The target is a DUF1987 domain-containing protein from an unclassified Pseudomonas.

Target sequence: MENFYIEATATSPEVDFRFDQNLLAMKGESYPENAAAFYAPIVQQLREYLGSREDAQITANIALAYFNSSSTKMLFSIFDALDQAAQMGNRVEVNWYHDEEDETIFEFGEELKADFTAIIFNDHAIAS

Starting antibody Fv, numbered sequentially along each chain: VH: QVQLVQSGAEVKKPGASVKVSCKASGYTFTDDYMHWVRQAPGQRPEWMGWINPISGKAKYSQKFQDRVNLTRDTSASTVFMELINLRFEDTAIYYCIRGKDLDPWGQGTLVTVSS VL: EIVLTQSPLSLPVTLGQPASISCRSSQDKKNSDGFILRNWFQQRPGQSPRRLIYKETNRSSGVPDRFSGSGSGTDFTLRISRVEAEDIGVYYCMQLQKGPLTFGQGTRLEIK

Predicted structure:
Amino acid sequence: MENFYIEATATSPEVDFRFDQNLLAMKGESYPENAAAFYAPIVQQLREYLGSREDAQITANIALAYFNSSSTKMLFSIFDALDQAAQMGNRVEVNWYHDEEDETIFEFGEELKADFTAIIFNDHAIAS
Amino acid sequence: QVQLVQSGAEVKKPGASVKVSCKASGYTFTDDYMHWVRQAPGQRPEWMGWINPISGKAKYSQKFQDRVNLTRDTSASTVFMELINLRFEDTAIYYCIRGKDLDPWGQGTLVTVSS
Amino acid sequence: EIVLTQSPLSLPVTLGQPASISCRSSQDKKNSDGFILRNWFQQRPGQSPRRLIYKETNRSSGVPDRFSGSGSGTDFTLRISRVEAEDIGVYYCMQLQKGPLTFGQGTRLEIK
Repeated sequence: MENFYIEATATSPEVDFRFDQNLLAMKGESYPENAAAFYAPIVQQLREYLGSREDAQITANIALAYFNSSSTKMLFSIFDALDQAAQMGNRVEVNWYHDEEDETIFEFGEELKADFTAIIFNDHAIAS
Repeated sequence: QVQLVQSGAEVKKPGASVKVSCKASGYTFTDDYMHWVRQAPGQRPEWMGWINPISGKAKYSQKFQDRVNLTRDTSASTVFMELINLRFEDTAIYYCIRGKDLDPWGQGTLVTVSS
Repeated sequence: EIVLTQSPLSLPVTLGQPASISCRSSQDKKNSDGFILRNWFQQRPGQSPRRLIYKETNRSSGVPDRFSGSGSGTDFTLRISRVEAEDIGVYYCMQLQKGPLTFGQGTRLEIK
């Protein structure tokens, strides 16, 4: 399966899925005009990759400085895919990065951690 | 809202095969894996395997790996369980189960192996 | 290979009294190497199993609050605070670890 890359825009994050290294990354800001259309190919590629892995060590680095409510639904879909892969025997570690002063992003991360208990969730507060 | 609807009861002779379907609705079919279990009369449920619908990858219990095959048709939102070389002890109710939350179960398909 | 052992296997209970069913896993290493899911199912005569409790303590939608679950280490427990006539059936514990499902022997609950 080929690595999957989307360049960041002003309103959408960079997506860098290095499937050959089991390394997944997203960074930037997320308020695309149509969140479902932007995330549909991302979620599809992610689910195909995760569904093909067994006993893998997978790392996801998520550094979103901002995301709107329609993007939060898509983030739940991404985390659901990661959690399923963990339930099926992969070791899935998620690194959640946020500005140390951004309580909203921190609190959303806590919500994800509570809902998706099979992944290893690491919170990273970053000094600005 | 989420439903798993299985094909109807079957009567088979020893040595035949059976193919049971499980049609999913109320969620995105390719988002969740699907388990299959069977329950012989008076017995506990017994795990047979799972299939991931998006990749088509399946894993089988060691007991069944030589006789069971799990497939899917994504355009029909349907998973299939085929069991070959049927024996009398294969008489059971066969269930599909949505992998996420292990709920719901299909209504079950009685397979009777009789001469 | 994981084995789940339920106790008791037969549970006659007076209507309105509490009931408790325990399940012990033969291998319960909760660690960074794997996720463990533990559920309780109810099977009424002639019906498919119904999920009562998931993740040891969470009640499924539509399940009365007289049902509760708890767990630690190797053991997890289903409790019914006050047994009603509709509770008759067989109760199964289940553990998922790395994909395979393992079920207990079942506990037959009867009103005496």

All structures and binding outcomes here were computed, not measured.

Round 1 tried heavy-chain Y33->K + light-chain F35->T. Predicted affinity stood far below that of the starting design, the initial baseline. The tyrosine, in CDR-H1, had rested on target Q84 and M88, and the phenylalanine, in CDR-L1, on target Q87, T117 and A118. The variant could not be placed reliably, so losing either ring could have been responsible.

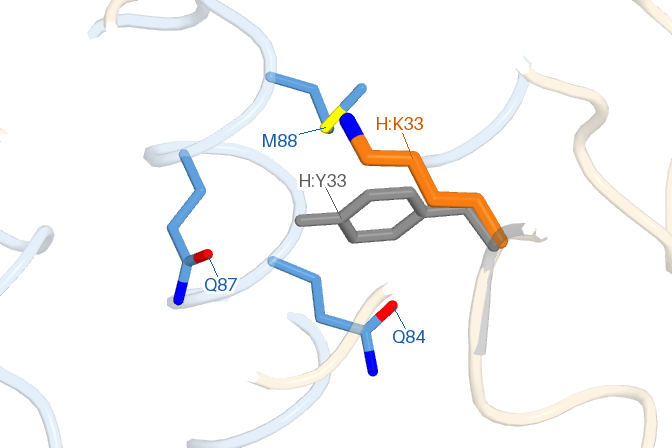
Heavy-chain Y33->K overlaid on the earlier pose near target Q84, Q87 and M88, with the old side chain gray, the new one orange and target residues blue. Each close-up shows one of several predicted models, with close polar atoms joined by dashes; only those that persist from model to model count as bonds in the text.

With round 2's heavy-chain T30->E + light-chain K98->L in place, the binder was predicted to underperform the baseline badly. T30 had only grazed target R47, while K98, in CDR-L3, had lain against target G89. Glutamate near arginine sounds attractive, but no dependable pose emerged to show what either swap did.

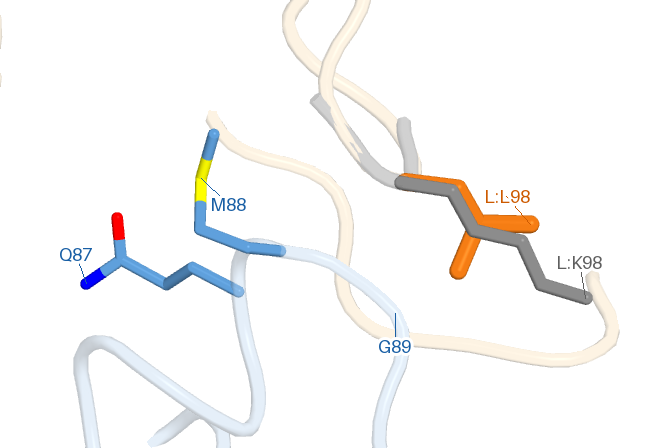
Light-chain K98->L near target Q87, M88 and G89.

In round 3, the binder carrying heavy-chain D32->S + I54->F showed a predicted gain in affinity. D32 had hydrogen-bonded to target Q84 but sat close to target D80, another negative charge. Serine gave up the bond and probably relieved the repulsion. In CDR-H2, the larger F54 kept isoleucine's contacts with target R47 and E48 and reached Q44 on the same helix. Hydrogen bonds also appeared from the heavy-chain Y33 backbone to target Q84 and from light-chain K55 to target T117. The pair became the baseline.

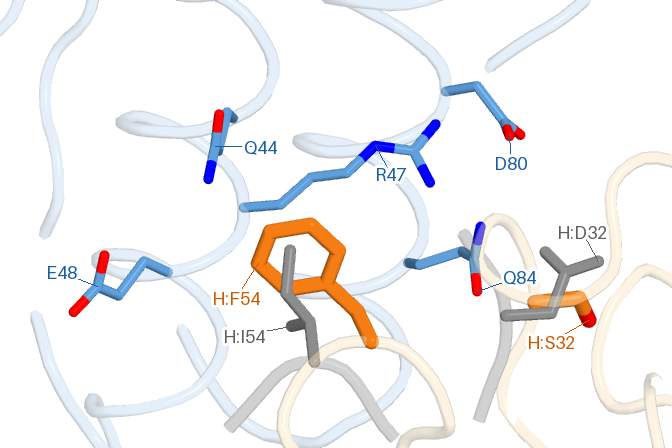
Heavy-chain I54->F and D32->S with target Q44, R47, E48, D80 and Q84.

Round 4's heavy-chain G99->N + light-chain F35->Y improved predicted binding. In CDR-H3, glycine had hardly reached target Q87, whereas asparagine hydrogen-bonded to target Q84 and Q87 and leaned on M88. Amides suit glutamine partners because each can donate and accept hydrogen bonds. Tyrosine preserved phenylalanine's packing and added a hydrogen bond to target T117, and light-chain K98 gained a backbone bond with target Q87. Either swap may have helped, and both were carried forward.

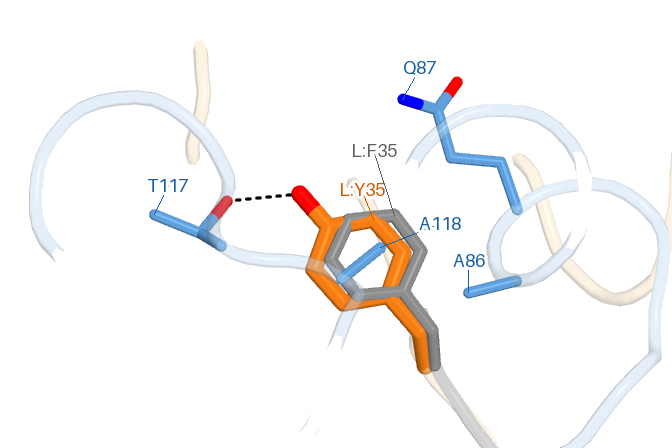
Light-chain F35->Y with target A86, Q87, T117 and A118.

After round 5's heavy-chain H35->L + F54->H, predicted affinity fell well below the baseline. H35 had brushed target M88, and leucine made no lasting contact. H54 kept phenylalanine's neighbors and even bonded to the backbone of target Q44 and E48, but light-chain K55 and K98 lost their hydrogen bonds to the target. Those distant losses may mean the antibody's seating shifted.

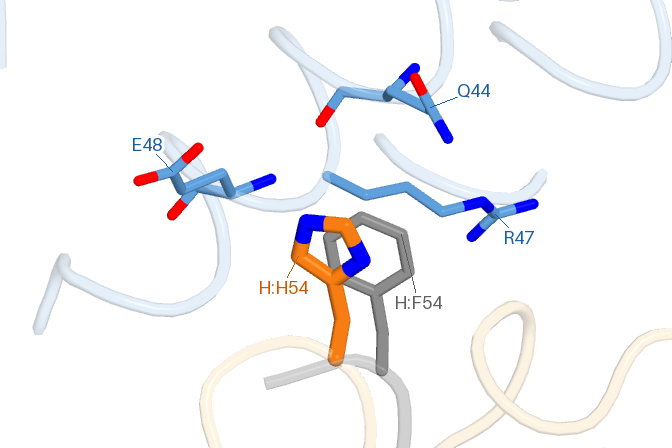
Heavy-chain F54->H with target Q44, R47 and E48.

With heavy-chain Y33->L + F54->Y in round 6, the binder was expected to trail the baseline by a wide margin. Leucine retained Y33's contacts with target Q84 and M88, and Y54 added a bond to the target's Q44 backbone. However, heavy-chain N99 lost hold of target Q84 and M88, and light-chain K55 lost its bond to target T117. Perhaps the Y33 ring supports its neighbors, though Y54 could also have been the cause.

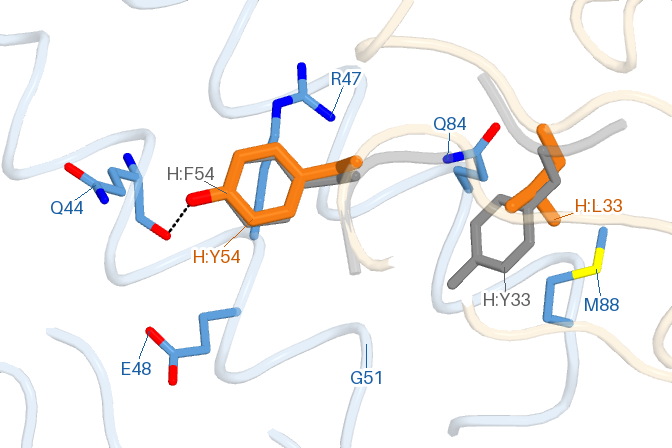
Heavy-chain F54->Y and Y33->L with target Q44, R47, E48, G51, Q84 and M88.

Round 7's heavy-chain N99->H + light-chain Y35->V showed no real change in predicted affinity, so the baseline stayed. Histidine still bonded to target Q87 and packed against Q84 and M88. The small valine reached only target A118, while light-chain L37 moved against target Q87, possibly compensating. Backbone bonds from heavy-chain Y33 and light-chain G99 to the target disappeared without an evident net cost.

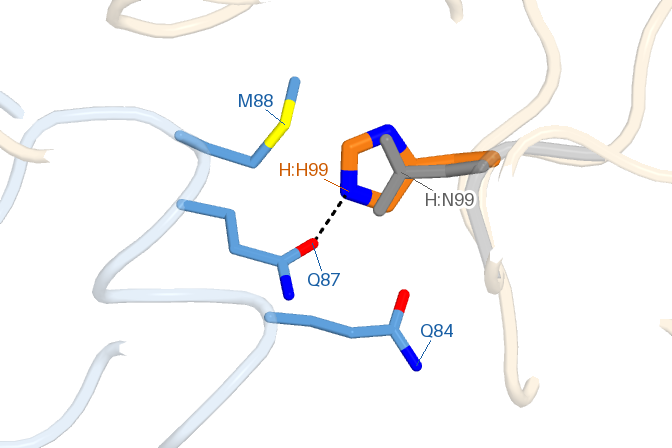
Heavy-chain N99->H with target Q84, Q87 and M88.

In round 8, heavy-chain K57->Y + light-chain Y35->Q did essentially nothing to predicted binding and was not kept. In CDR-H2, tyrosine traded lysine's salt bridge with target E54 for a hydrogen bond and packing against target S52 and E54. Glutamine stayed on target T117 and A118 but lost the T117 bond and the Q87 contact. Gains elsewhere, including a bond from heavy-chain S55 to the target's G51 backbone, may have balanced the losses.

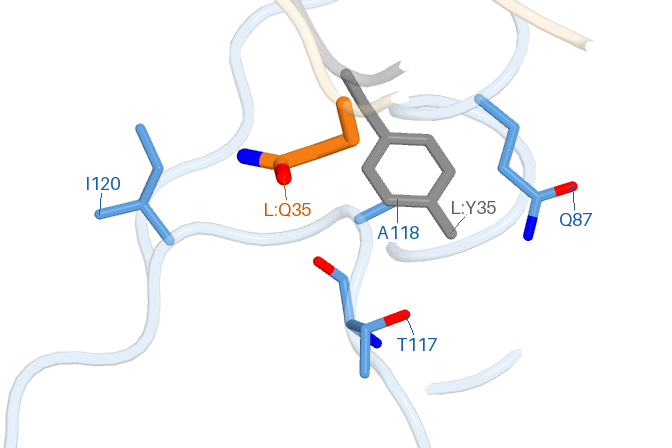
Light-chain Y35->Q with target Q87, T117, A118 and I120.

Predicted affinity after light-chain G99->N, in round 9, stood far below the baseline. This CDR-L3 glycine had made a backbone-to-backbone hydrogen bond with target Q87, and the variant had no trustworthy pose. Since round 7 tolerated losing that bond, the likelier explanation is that the loop needs glycine's small size or backbone freedom.

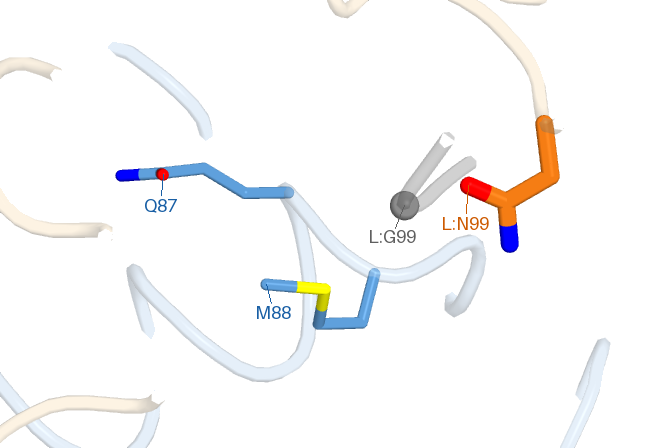
Light-chain G99->N overlaid on the earlier pose near target Q87 and M88.

With heavy-chain D31->E in round 10, the binder matched the baseline in predicted affinity. The longer acid kept the packing and salt bridge with target R47 and the backbone bond to target Q84. Arginine's flexibility probably accommodated the extra length, and D31 stayed.

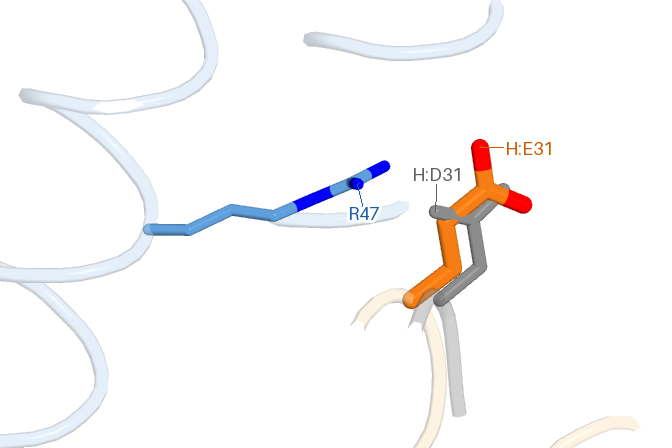
Heavy-chain D31->E beside target R47.

In round 11, the binder carrying heavy-chain S55->N gained predicted affinity over the baseline. This CDR-H2 serine had bonded to the target's G51 backbone in the starting design but had no consistent contact in the baseline. Asparagine restored the bond, plausibly through its longer reach. The swap acted alone, so it earned the credit and joined the baseline.

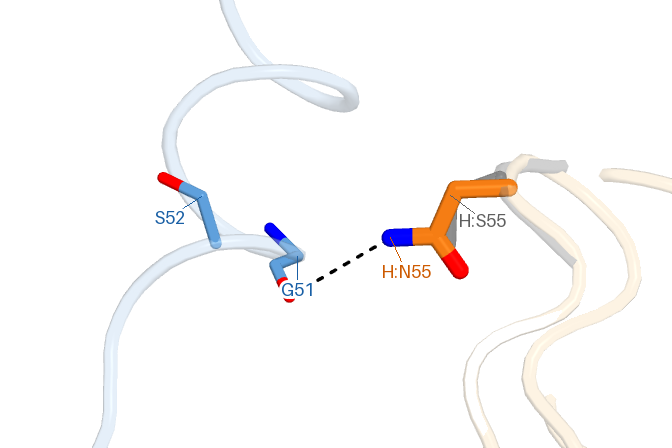
Heavy-chain S55->N with target G51 and S52.

Round 12's heavy-chain N55->T + light-chain Y35->R left computed binding about where it was, and neither swap was adopted. Threonine packed against target G51 without the hydrogen bond. Arginine left tyrosine's patch to bond with the backbone of target G89 and N90, while light-chain L37 again met target Q87. These contacts may have offset the lost ones.

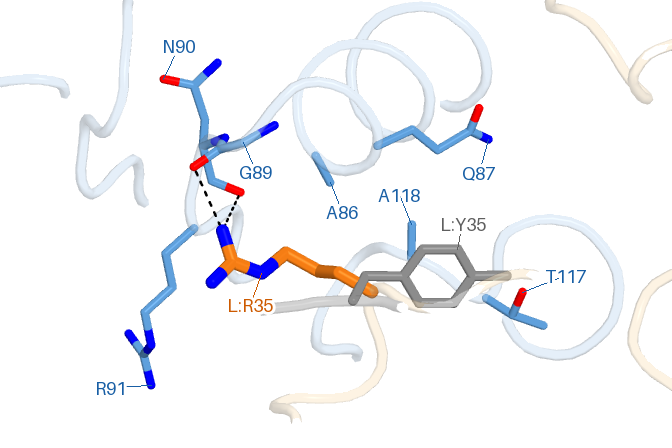
Light-chain Y35->R with target A86, Q87, G89, N90, R91, T117 and A118.

After heavy-chain S32->T + N99->D in round 13, predicted affinity lay far under the baseline. Threonine, like serine, only skimmed target Q84. Aspartate, which is charged and cannot donate hydrogen bonds as asparagine does, scarcely engaged target Q84, Q87 or M88. Light-chain L96, K98 and G99 also lost contacts with target Q87. That points toward D99, although it was not tested alone.

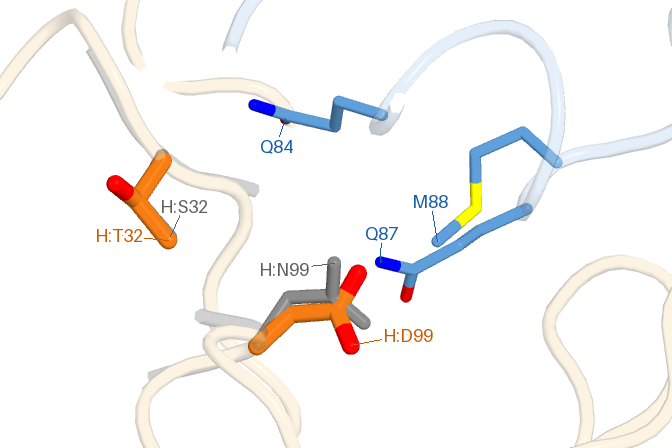
Heavy-chain N99->D and S32->T with target Q84, Q87 and M88.

With round 14's heavy-chain F54->I + N99->K in place, the binder was predicted to fall far short of the baseline. Returning to isoleucine gave up target Q44. Lysine still bonded to target Q87 and touched M88, but both it and heavy-chain Y33 lost target Q84. The smaller side chain at 54, the charge at 99, or both may have hurt.

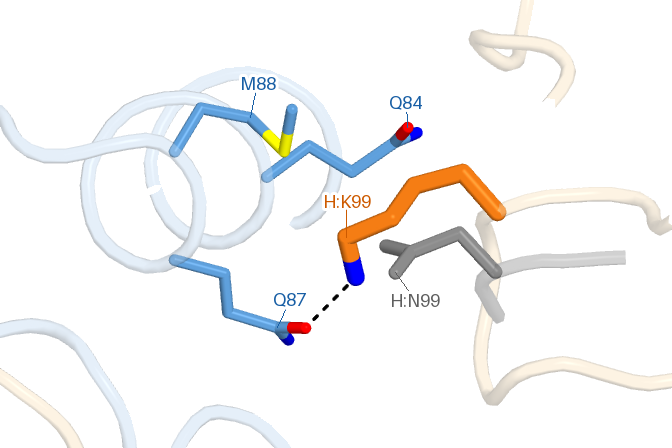
Heavy-chain N99->K with target Q84, Q87 and M88.

In round 15, heavy-chain D31->N showed no appreciable change in predicted affinity, and the baseline held. The salt bridge to target R47 vanished, but asparagine still packed on and hydrogen-bonded to that arginine and kept the backbone bond to target Q84. The negative charge therefore seemed dispensable.

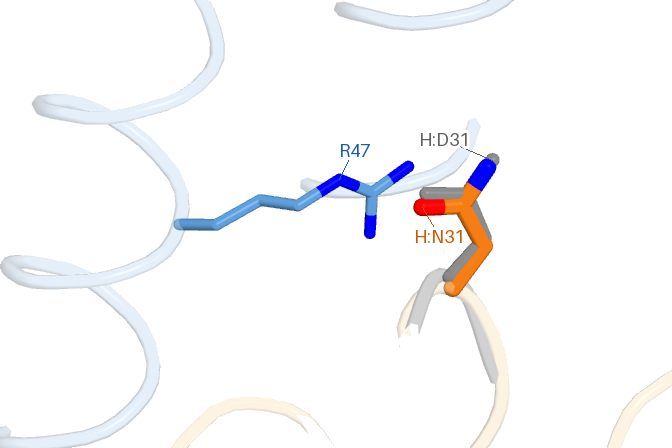
Heavy-chain D31->N beside target R47.

The best design came from round 11. It carried heavy-chain D32->S + I54->F + S55->N + G99->N and light-chain F35->Y, and was predicted to bind far better than the start, with a confidently modelled interface.

Final sequence: VH: QVQLVQSGAEVKKPGASVKVSCKASGYTFTDSYMHWVRQAPGQRPEWMGWINPFNGKAKYSQKFQDRVNLTRDTSASTVFMELINLRFEDTAIYYCIRNKDLDPWGQGTLVTVSS VL: EIVLTQSPLSLPVTLGQPASISCRSSQDKKNSDGYILRNWFQQRPGQSPRRLIYKETNRSSGVPDRFSGSGSGTDFTLRISRVEAEDIGVYYCMQLQKGPLTFGQGTRLEIK

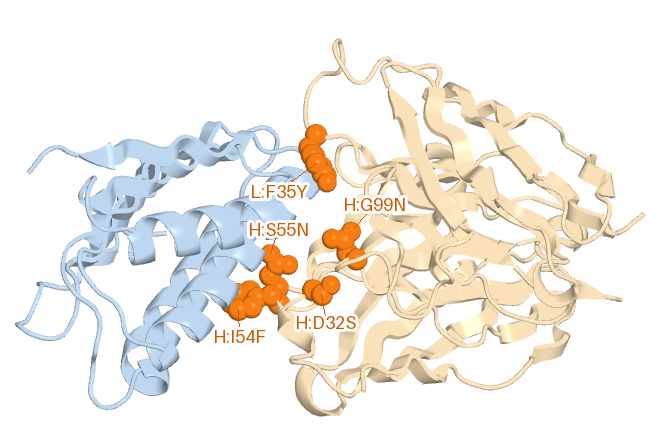
The whole final complex, with the target pale blue, the binder pale orange and side chains that differ from the start as orange spheres.

The predictions favored a close fit around target Q84, Q87 and M88: tyrosine at heavy-chain 33, a neutral hydrogen-bonding residue such as asparagine or histidine at heavy-chain 99, and glycine at light-chain 99. Along the target helix from Q44 to G51, they favored phenylalanine at heavy-chain 54 and asparagine at 55. Serine at heavy-chain 32 appeared preferable to an acid near target D80.

There was more freedom elsewhere. Heavy-chain 31 accepted aspartate, glutamate or asparagine against target R47. In paired swaps, heavy-chain 57 accepted tyrosine in place of lysine against target E54, and light-chain 35 accepted valine, glutamine or arginine in place of tyrosine.

The clearest swap to avoid was light-chain G99->N. Replacing heavy-chain Y33, F54 or H35, or light-chain K98, or putting a charge at heavy-chain 99, also accompanied large predicted losses, though always alongside another swap.